# Redesigning a minibinder against a CheY-like protein

The target is a CheY-like chemotaxis protein from Sphingobium: MNLATQGGNAAEVLVIDDVEEIVEELLGLLDLLDIPAAGAHSLDQAMRILHGNPTIRVIACDVRLKRESGLEIIDLVHADSGLAGRDLRYIFMTGDSMQSDAIRAHPVLAKPVQPRELVRLLKAMLGREDEA

The starting minibinder is: DELSEEELEWIKSYIELIEDYPEDGLEELIEIGFELYEELREEGMSSKVQRFFLRLFIKILKKYKRRRRRRRRRRR

Predicted complex (target, then binder):
């Protein structure tokens, strides 16, 4: 099974983490919960996926990626003429204390991330909290 | 790291719970699984064990979800 969504539903969430197994685990959890999602292992890959998936509304991104800061995704999206008009929401996942302005403006989850808290935030951002 | 006796007992209990759980209880089972994950994490599991448990939890619930759909179809 590839990591793309399986239900034929267009992806609503993008998970960004350079550790492939973590992306696979999170995509598996979201699939269990019928939350269509895509995964990326770098910011370059994430940008391509955003262009190919206009339905993505939420980005869940690890702050420390292999060669770059995940926080840069905000500036990359803002600077991209094809993406700058999209209303994207961000969740950052970090193992360190962070004091940047980006961290203060967006939800942050301490690593190791609790699946319940991530799912709760995603559902709130997608407007799914009360759907039974 | 190998799972402790307590961790194995929790997993076994969760599997047994799934076998007889009501067909519309998937969301409740997911919540119970989150509670088990958090409890085992607070007991100091390594990150490798935590990820192993998460993968197992996802696999078990996907099987339950698939079996539940087949049972509902036959009853209709």
């Amino acid at each position: 099974m590839n990591l793309a969504t399986q239900g034929g539903n267009a992806a609503e969430v993008l998970v960004i983490d350079d550790v492939e197994e973590i992306v696979e685990e999170l995509l598996g959890l979201l699939d269990l919960l019928d939350i269509p999602a895509a995964g990326a292992h770098s910011l370059d890959q994430a940008m391509r996926i955003l262009h190919g998936n206009p339905t993505i509304r939420v980005i869940a991104c690890d702050v420390r990626l292999k060669r770059e800061s995940g926080l840069e995704i905000i500036d990359l999206v803002h600077a991209d003429s094809g993406l700058a008009g999209r209303d994207l929401r961000y969740i950052f996942m970090t193992g360190d204390s962070m004091q940047s302005d980006a961290i203060r403006a967006h939800p942050v989850l301490a690593k190791p991330v609790q699946p319940r808290e991530l799912v709760r935030l995603l559902k709130a951002m997608l407007g799914r909290e009360d759907e039974a | 790291d190998e799972l402790s006796e307590e961790e194995l007992e929790w997993i076994k209990s969760y599997i047994e719970l799934i076998e007889d759980y009501p067909e519309d209880g998937l969301e409740e089972l997911i919540e119970i699984g989150f509670e088990l994950y958090e409890e085992l994490r607070e007991e100091g599991m390594s990150s490798k064990v935590q990820r192993f448990f998460l993968r197992l939890f996802i696999k078990i619930l996907k099987k339950y979800k698939r079996r539940r759909r087949r049972r509902r179809r036959r009853r209709r």

All structures and binding outcomes here are computed predictions, not measurements.

## F34M and E35I

Do F34M and E35I, both in the binder's second helix, improve recognition of the target? No, predicted recognition worsens.

The binder's Phe34 rests against the target's Leu29, Pro115, Arg116 and Val119, and methionine keeps all but Val119. Ile35 leans on Arg116, which Glu35 only grazed. Nearby, the binder's Glu31 and Glu38 gain contacts, while its Leu54 leaves Pro115. A flexible methionine may fill this site less well than a ring, but the two changes cannot be separated. The starting design remains the incumbent.

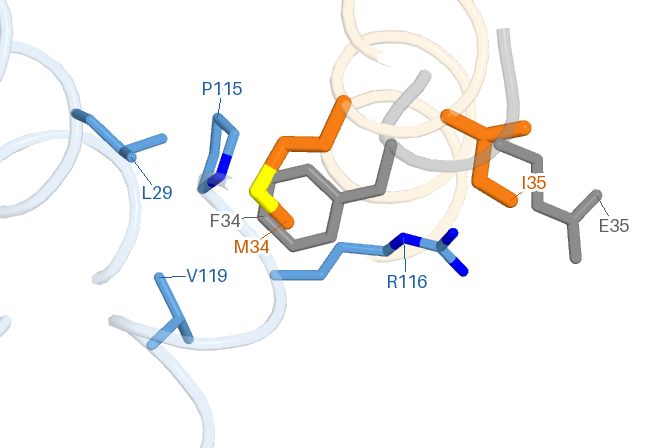
F34M and E35I beside target Leu29, Pro115, Arg116 and Val119, with old side chains gray, new ones orange and target residues blue. Throughout, dashed lines are the polar contacts of just the one model drawn; the discussion ignores those that don't recur across predictions.

## E27Q and K65L

Is the design with E27Q and K65L going to bind worse? Yes, it is predicted to bind far worse, and it cannot be placed reliably on the target.

In the incumbent, Glu27 of the second helix just brushes the target's Ala132. Lys65, in the third helix, forms a salt bridge with the target's Asp34 and a hydrogen bond to the backbone of Leu32. A leucine side chain can do neither, making K65L the likelier cause, though E27Q may contribute.

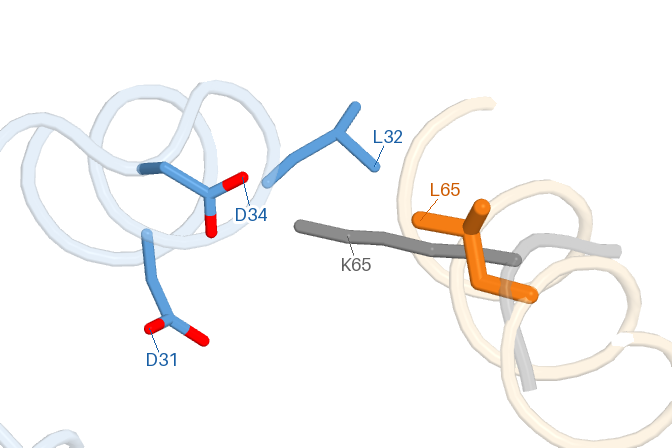
K65L laid onto the earlier design's pose, near target Asp31, Leu32 and Asp34.

## R41Y and K62F

Are R41Y and K62F an upgrade? No, the prediction is a downgrade.

Tyr41, in the second helix, lies against the target's Pro112 and Gln114 but lacks the arginine's hydrogen bond to the Pro112 backbone. Phe62, in the third, still touches the target's Gly28, Asp31 and Leu32 but forfeits the lysine's salt bridge with Asp31. The binder's Tyr37 gains a hydrogen bond to the backbone of Val113, apparently too little to compensate. Either loss could matter.

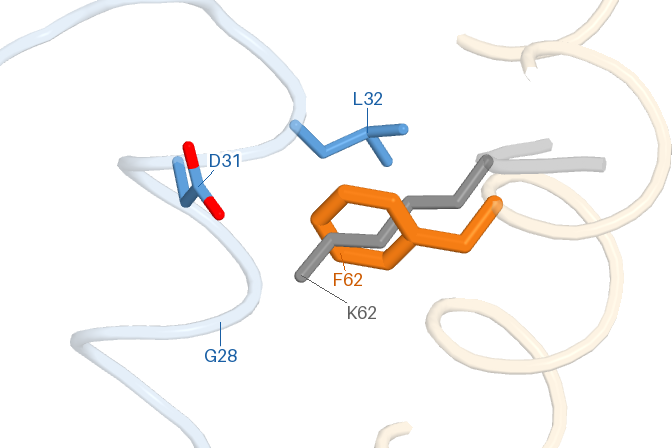
K62F beside target Gly28, Asp31 and Leu32.

## E31N and L54R

Do E31N and L54R confer improved recognition? No, predicted recognition falls sharply, with no dependable binding arrangement.

The incumbent's Glu31 pairs with the target's Arg116, and its Leu54, in the third helix, sits against Pro115. Asparagine removes the charge from that pair, while arginine brings a long, charged side chain to a nonpolar contact. Both are plausible causes.

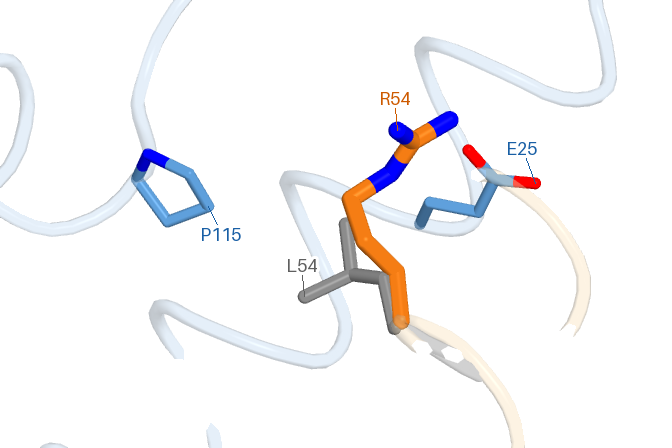
L54R laid onto the earlier design's pose, near target Glu25 and Pro115.

## Y37W and R41H

Will the design with Y37W and R41H bind worse? No, it is expected to bind better, and it becomes the incumbent.

The binder's Tyr37 touches only the target's Pro115, whereas tryptophan spreads along Pro112, Val113, Gln114 and Pro115. His41 gives up the arginine's hydrogen bond and only skims Pro112 and Gln114. The broader ring, well suited to lying against prolines, probably supplies the gain, although neither change is tested alone.

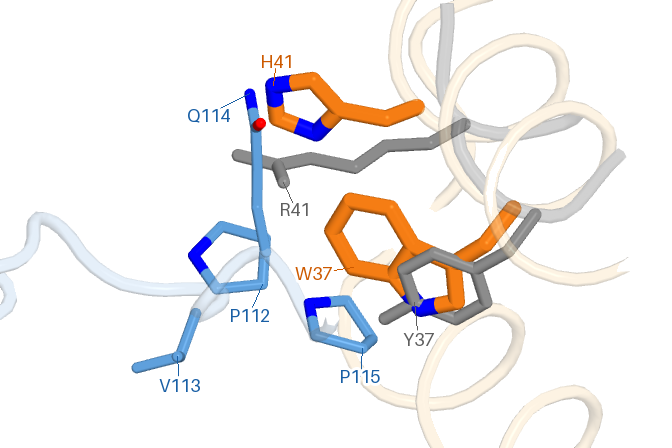
Y37W and R41H beside target Pro112, Val113, Gln114 and Pro115.

## E35D

Is E35D an upgrade? Yes, a predicted upgrade, and it is carried forward.

The binder's Glu35 makes only glancing contact with the target's Arg116, but aspartate forms a salt bridge with it. The charge is the same, so the shorter side chain seems to position it better.

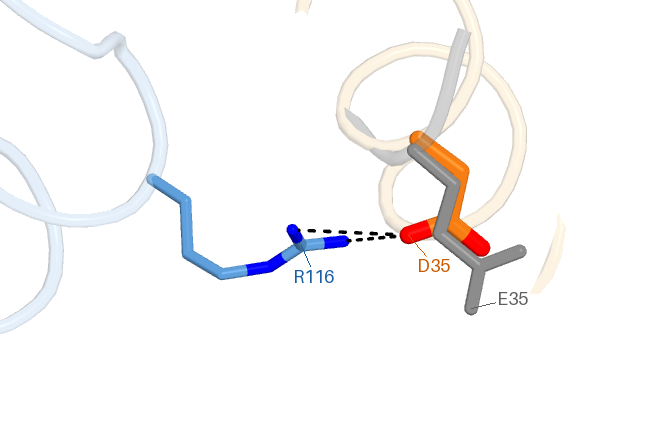
E35D beside target Arg116.

## H41M and R51N

Do H41M and R51N improve recognition? No, it is computed to be far worse.

Arg51, in the binder's third helix, lies along the target's Glu25 and forms a salt bridge with it. Short, neutral asparagine hardly reaches that residue. Met41 adds contact with the target's Gln114 while keeping Pro112, but the binder's Trp37 slips off Pro112. The broken bridge and the disturbed tryptophan may both count.

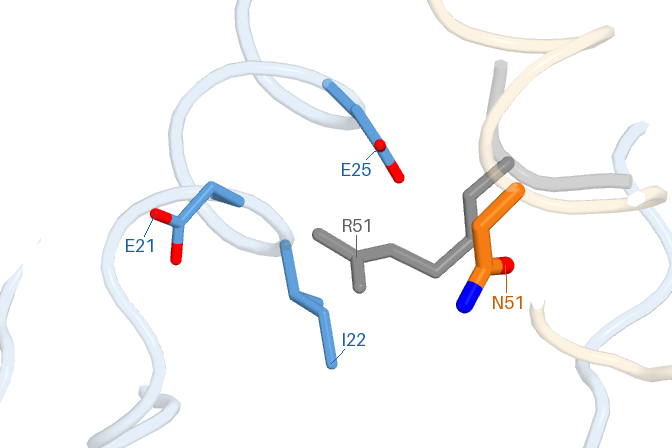
R51N beside target Glu21, Ile22 and Glu25.

## L61I

Is the L61I design going to bind worse? Yes, the prediction is weaker binding.

Either side chain at this third-helix position touches the target's Leu32. With isoleucine, however, the binder's Leu54 loses Pro115, and its Lys62 no longer nestles against Gly28 and Asp31. Branching closer to the backbone may shift how the helix sits.

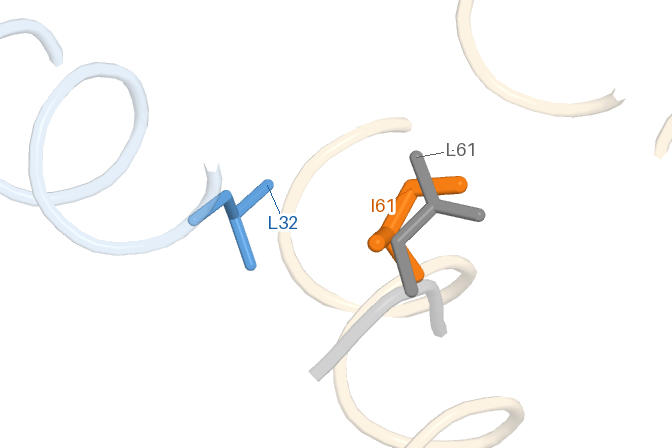
L61I beside target Leu32.

## L26M and E31M

Are L26M and E31M, both in the second helix, an upgrade? No, they are a large predicted downgrade.

The binder's Leu26 grazes the target's Leu32, and Met26 makes no lasting contact. Met31 loses Glu31's salt bridge and backbone hydrogen bond with Arg116. Farther away, the binder's Lys62 loses its bridge to Asp31 and Lys65 its hydrogen bond to Leu32, despite added packing by Phe34, Glu38 and Ile58. Both designs that neutralize Glu31 fare very poorly, suggesting that its charge matters, though each carries another change.

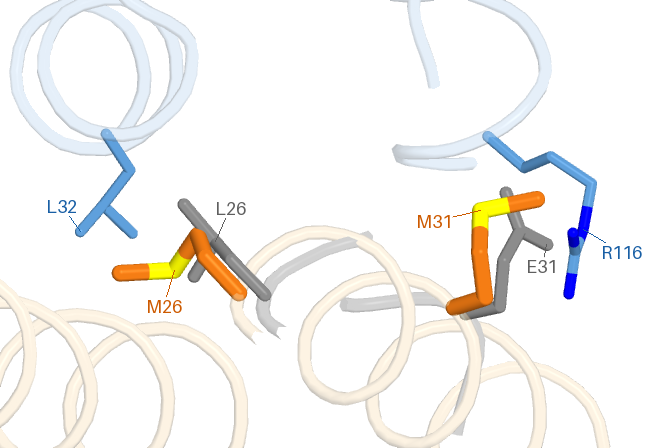
E31M and L26M with target Leu32 and Arg116.

## R51L

Does R51L confer improved recognition? No, modelled recognition worsens.

Leucine, like asparagine before it, scarcely meets the target's Glu25 and cannot form a salt bridge. This change stands alone, so it is firmer evidence that the site favors arginine's reach and positive charge.

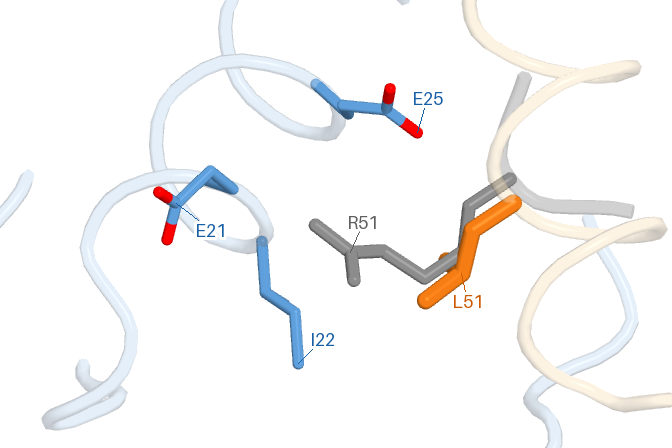
R51L beside target Glu21, Ile22 and Glu25.

## K65Y

Will the K65Y design bind worse? Yes, far worse according to the prediction.

Tyrosine holds no stable contact with the target, so the lysine's bridge to Asp34 and hydrogen bond to the Leu32 backbone both vanish. Together with the earlier K65L design, this suggests that a flexible, positive side chain anchors this end of the interface.

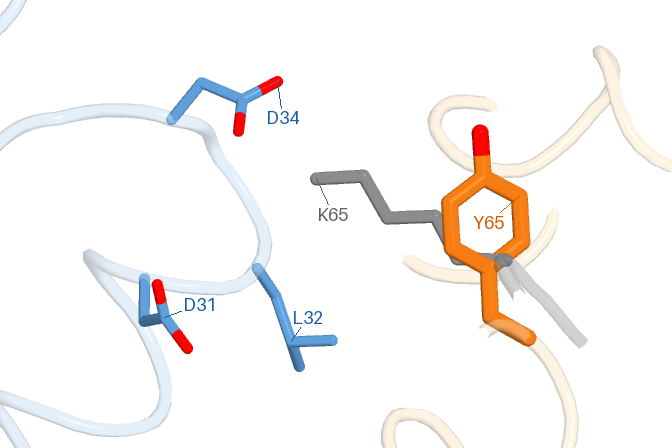
K65Y near target Asp31, Leu32 and Asp34.

## F34Y

Is F34Y an upgrade? No, it is more of a predicted sidegrade, and Phe34 stays.

Tyrosine keeps contact with the target's Pro115 and Arg116 but loses Leu29. The ring appears to do the useful work, with the added hydroxyl bringing no net benefit.

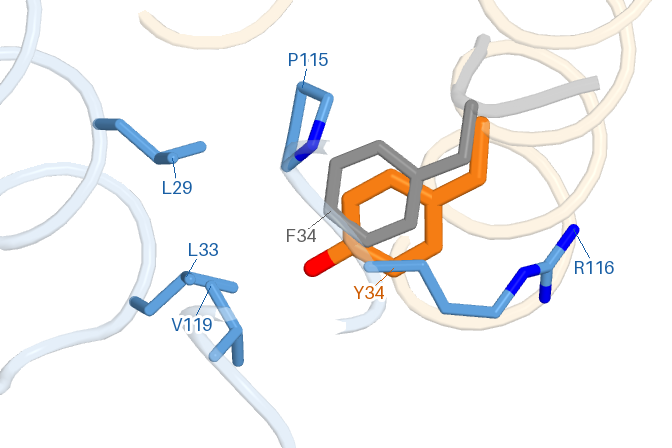
F34Y beside target Leu29, Leu33, Pro115, Arg116 and Val119.

## D35S and V49E

Do D35S and V49E improve recognition? No, it is expected to worsen.

Ser35 replaces the salt bridge to the target's Arg116 with a hydrogen bond. Position 49, in the third helix, has no persistent target contact as either valine or glutamate. The binder's Lys65 gains a hydrogen bond to the backbone of Asp31. Losing the charged pair is the simplest explanation, although V49E could act indirectly.

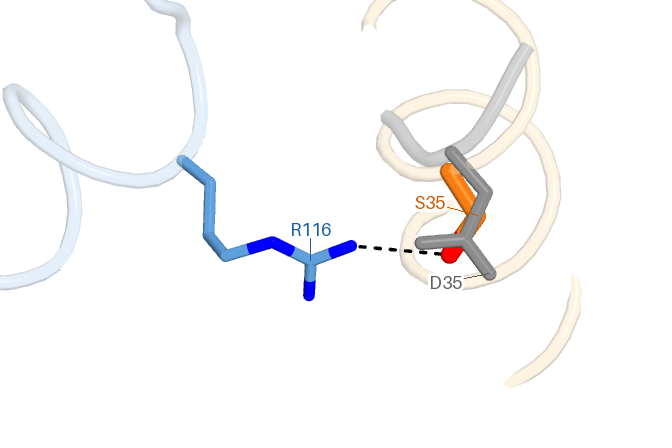
D35S beside target Arg116.

## Q50L and K59V

Is the design with Q50L and K59V, both in the third helix, going to bind worse? No, it is predicted to bind better, and it becomes the incumbent.

The binder's Gln50 only brushes the target's Pro112, while leucine settles against it, a natural nonpolar pairing. Neither Lys59 nor Val59 engages the target consistently. The contacts point to Leu50, but a contribution from Val59 cannot be excluded.

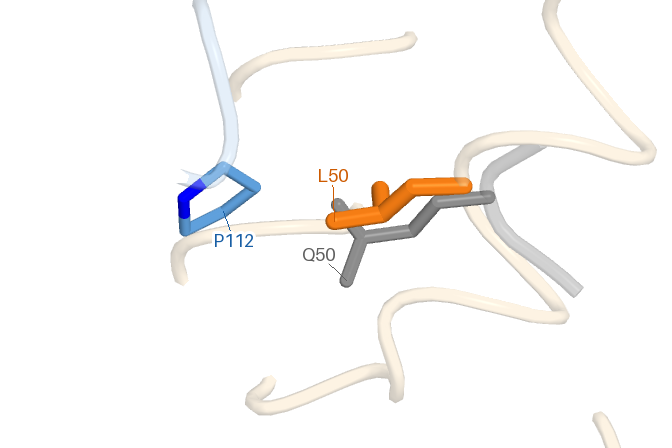
Q50L beside target Pro112.

## E38K

Is E38K an upgrade? No, it is computed to be a sidegrade, and Glu38 stays.

The glutamate, in the second helix, forms a salt bridge with the target's Arg116, whereas lysine merely grazes Gln114. Reversing the charge may cost so little because the binder's Glu31 and Asp35 already pair with that arginine.

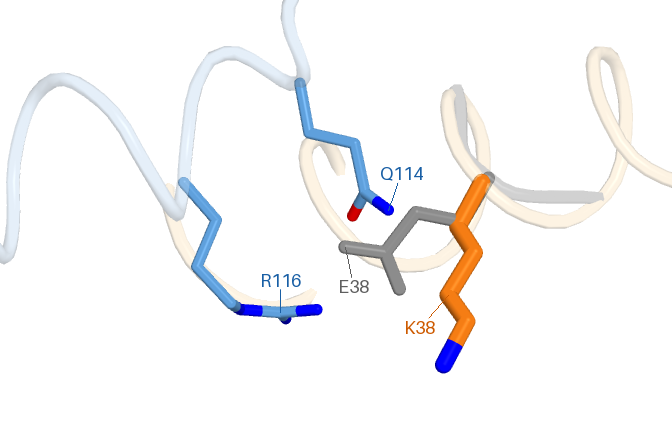
E38K beside target Gln114 and Arg116.

## L29T

Does L29T confer improved recognition? No, predicted recognition worsens.

This second-helix position of the binder has no sustained target contact before or after, so contacts do not explain the result. Threonine, smaller and less suited to helices, might unsettle the binder's own fold.

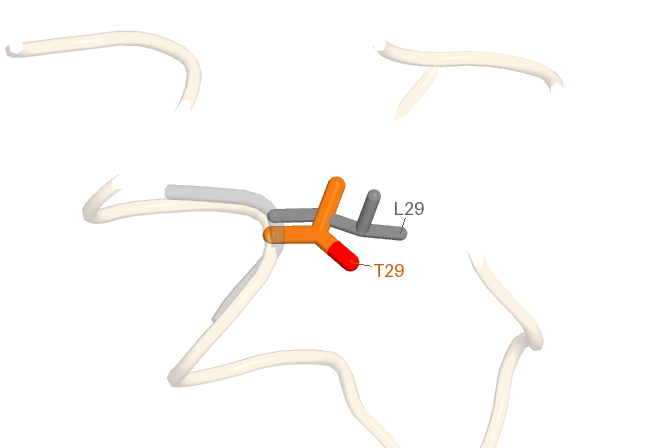
L29T, with no target residue close enough to be drawn.

## The resulting design

The best design overall carries E35D, Y37W, R41H, Q50L and K59V. It is predicted to bind far better than the start, with a confidently modelled interface.

Its sequence is: DELSEEELEWIKSYIELIEDYPEDGLEELIEIGFDLWEELHEEGMSSKVLRFFLRLFIVILKKYKRRRRRRRRRRR

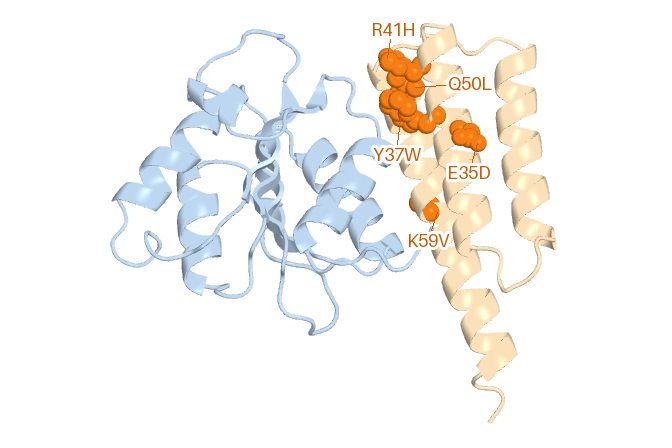
The whole final complex, with the target pale blue, the binder pale orange and side chains that differ from the start as orange spheres.

## What this target wants from a binder

The predictions favor a nonpolar core flanked by matched charges. Along the target's Pro112 to Pro115, they favor broad nonpolar cover from the binder's Trp37, Leu50 and Leu54, with phenylalanine or tyrosine at 34. The binder's Ile30, Phe57, Ile58 and Leu61 cover the target's helix from Gly28 to Leu33, and leucine is preferred to isoleucine at 61.

The target's Arg116 calls for acidic partners, particularly the binder's Glu31 and Asp35, while Glu38 appears dispensable. The target's acidic residues call for long, positive side chains: Arg51 and Arg55 for Glu25, Lys62 for Asp31, and Lys65 for Asp34. Support is clearest for Arg51 and Lys65, each of which is replaced on its own.

The predictions argue against trading these charges for neutral side chains, putting a charge against Pro115, or assuming that a residue away from the interface, such as the binder's Leu29, is free to change.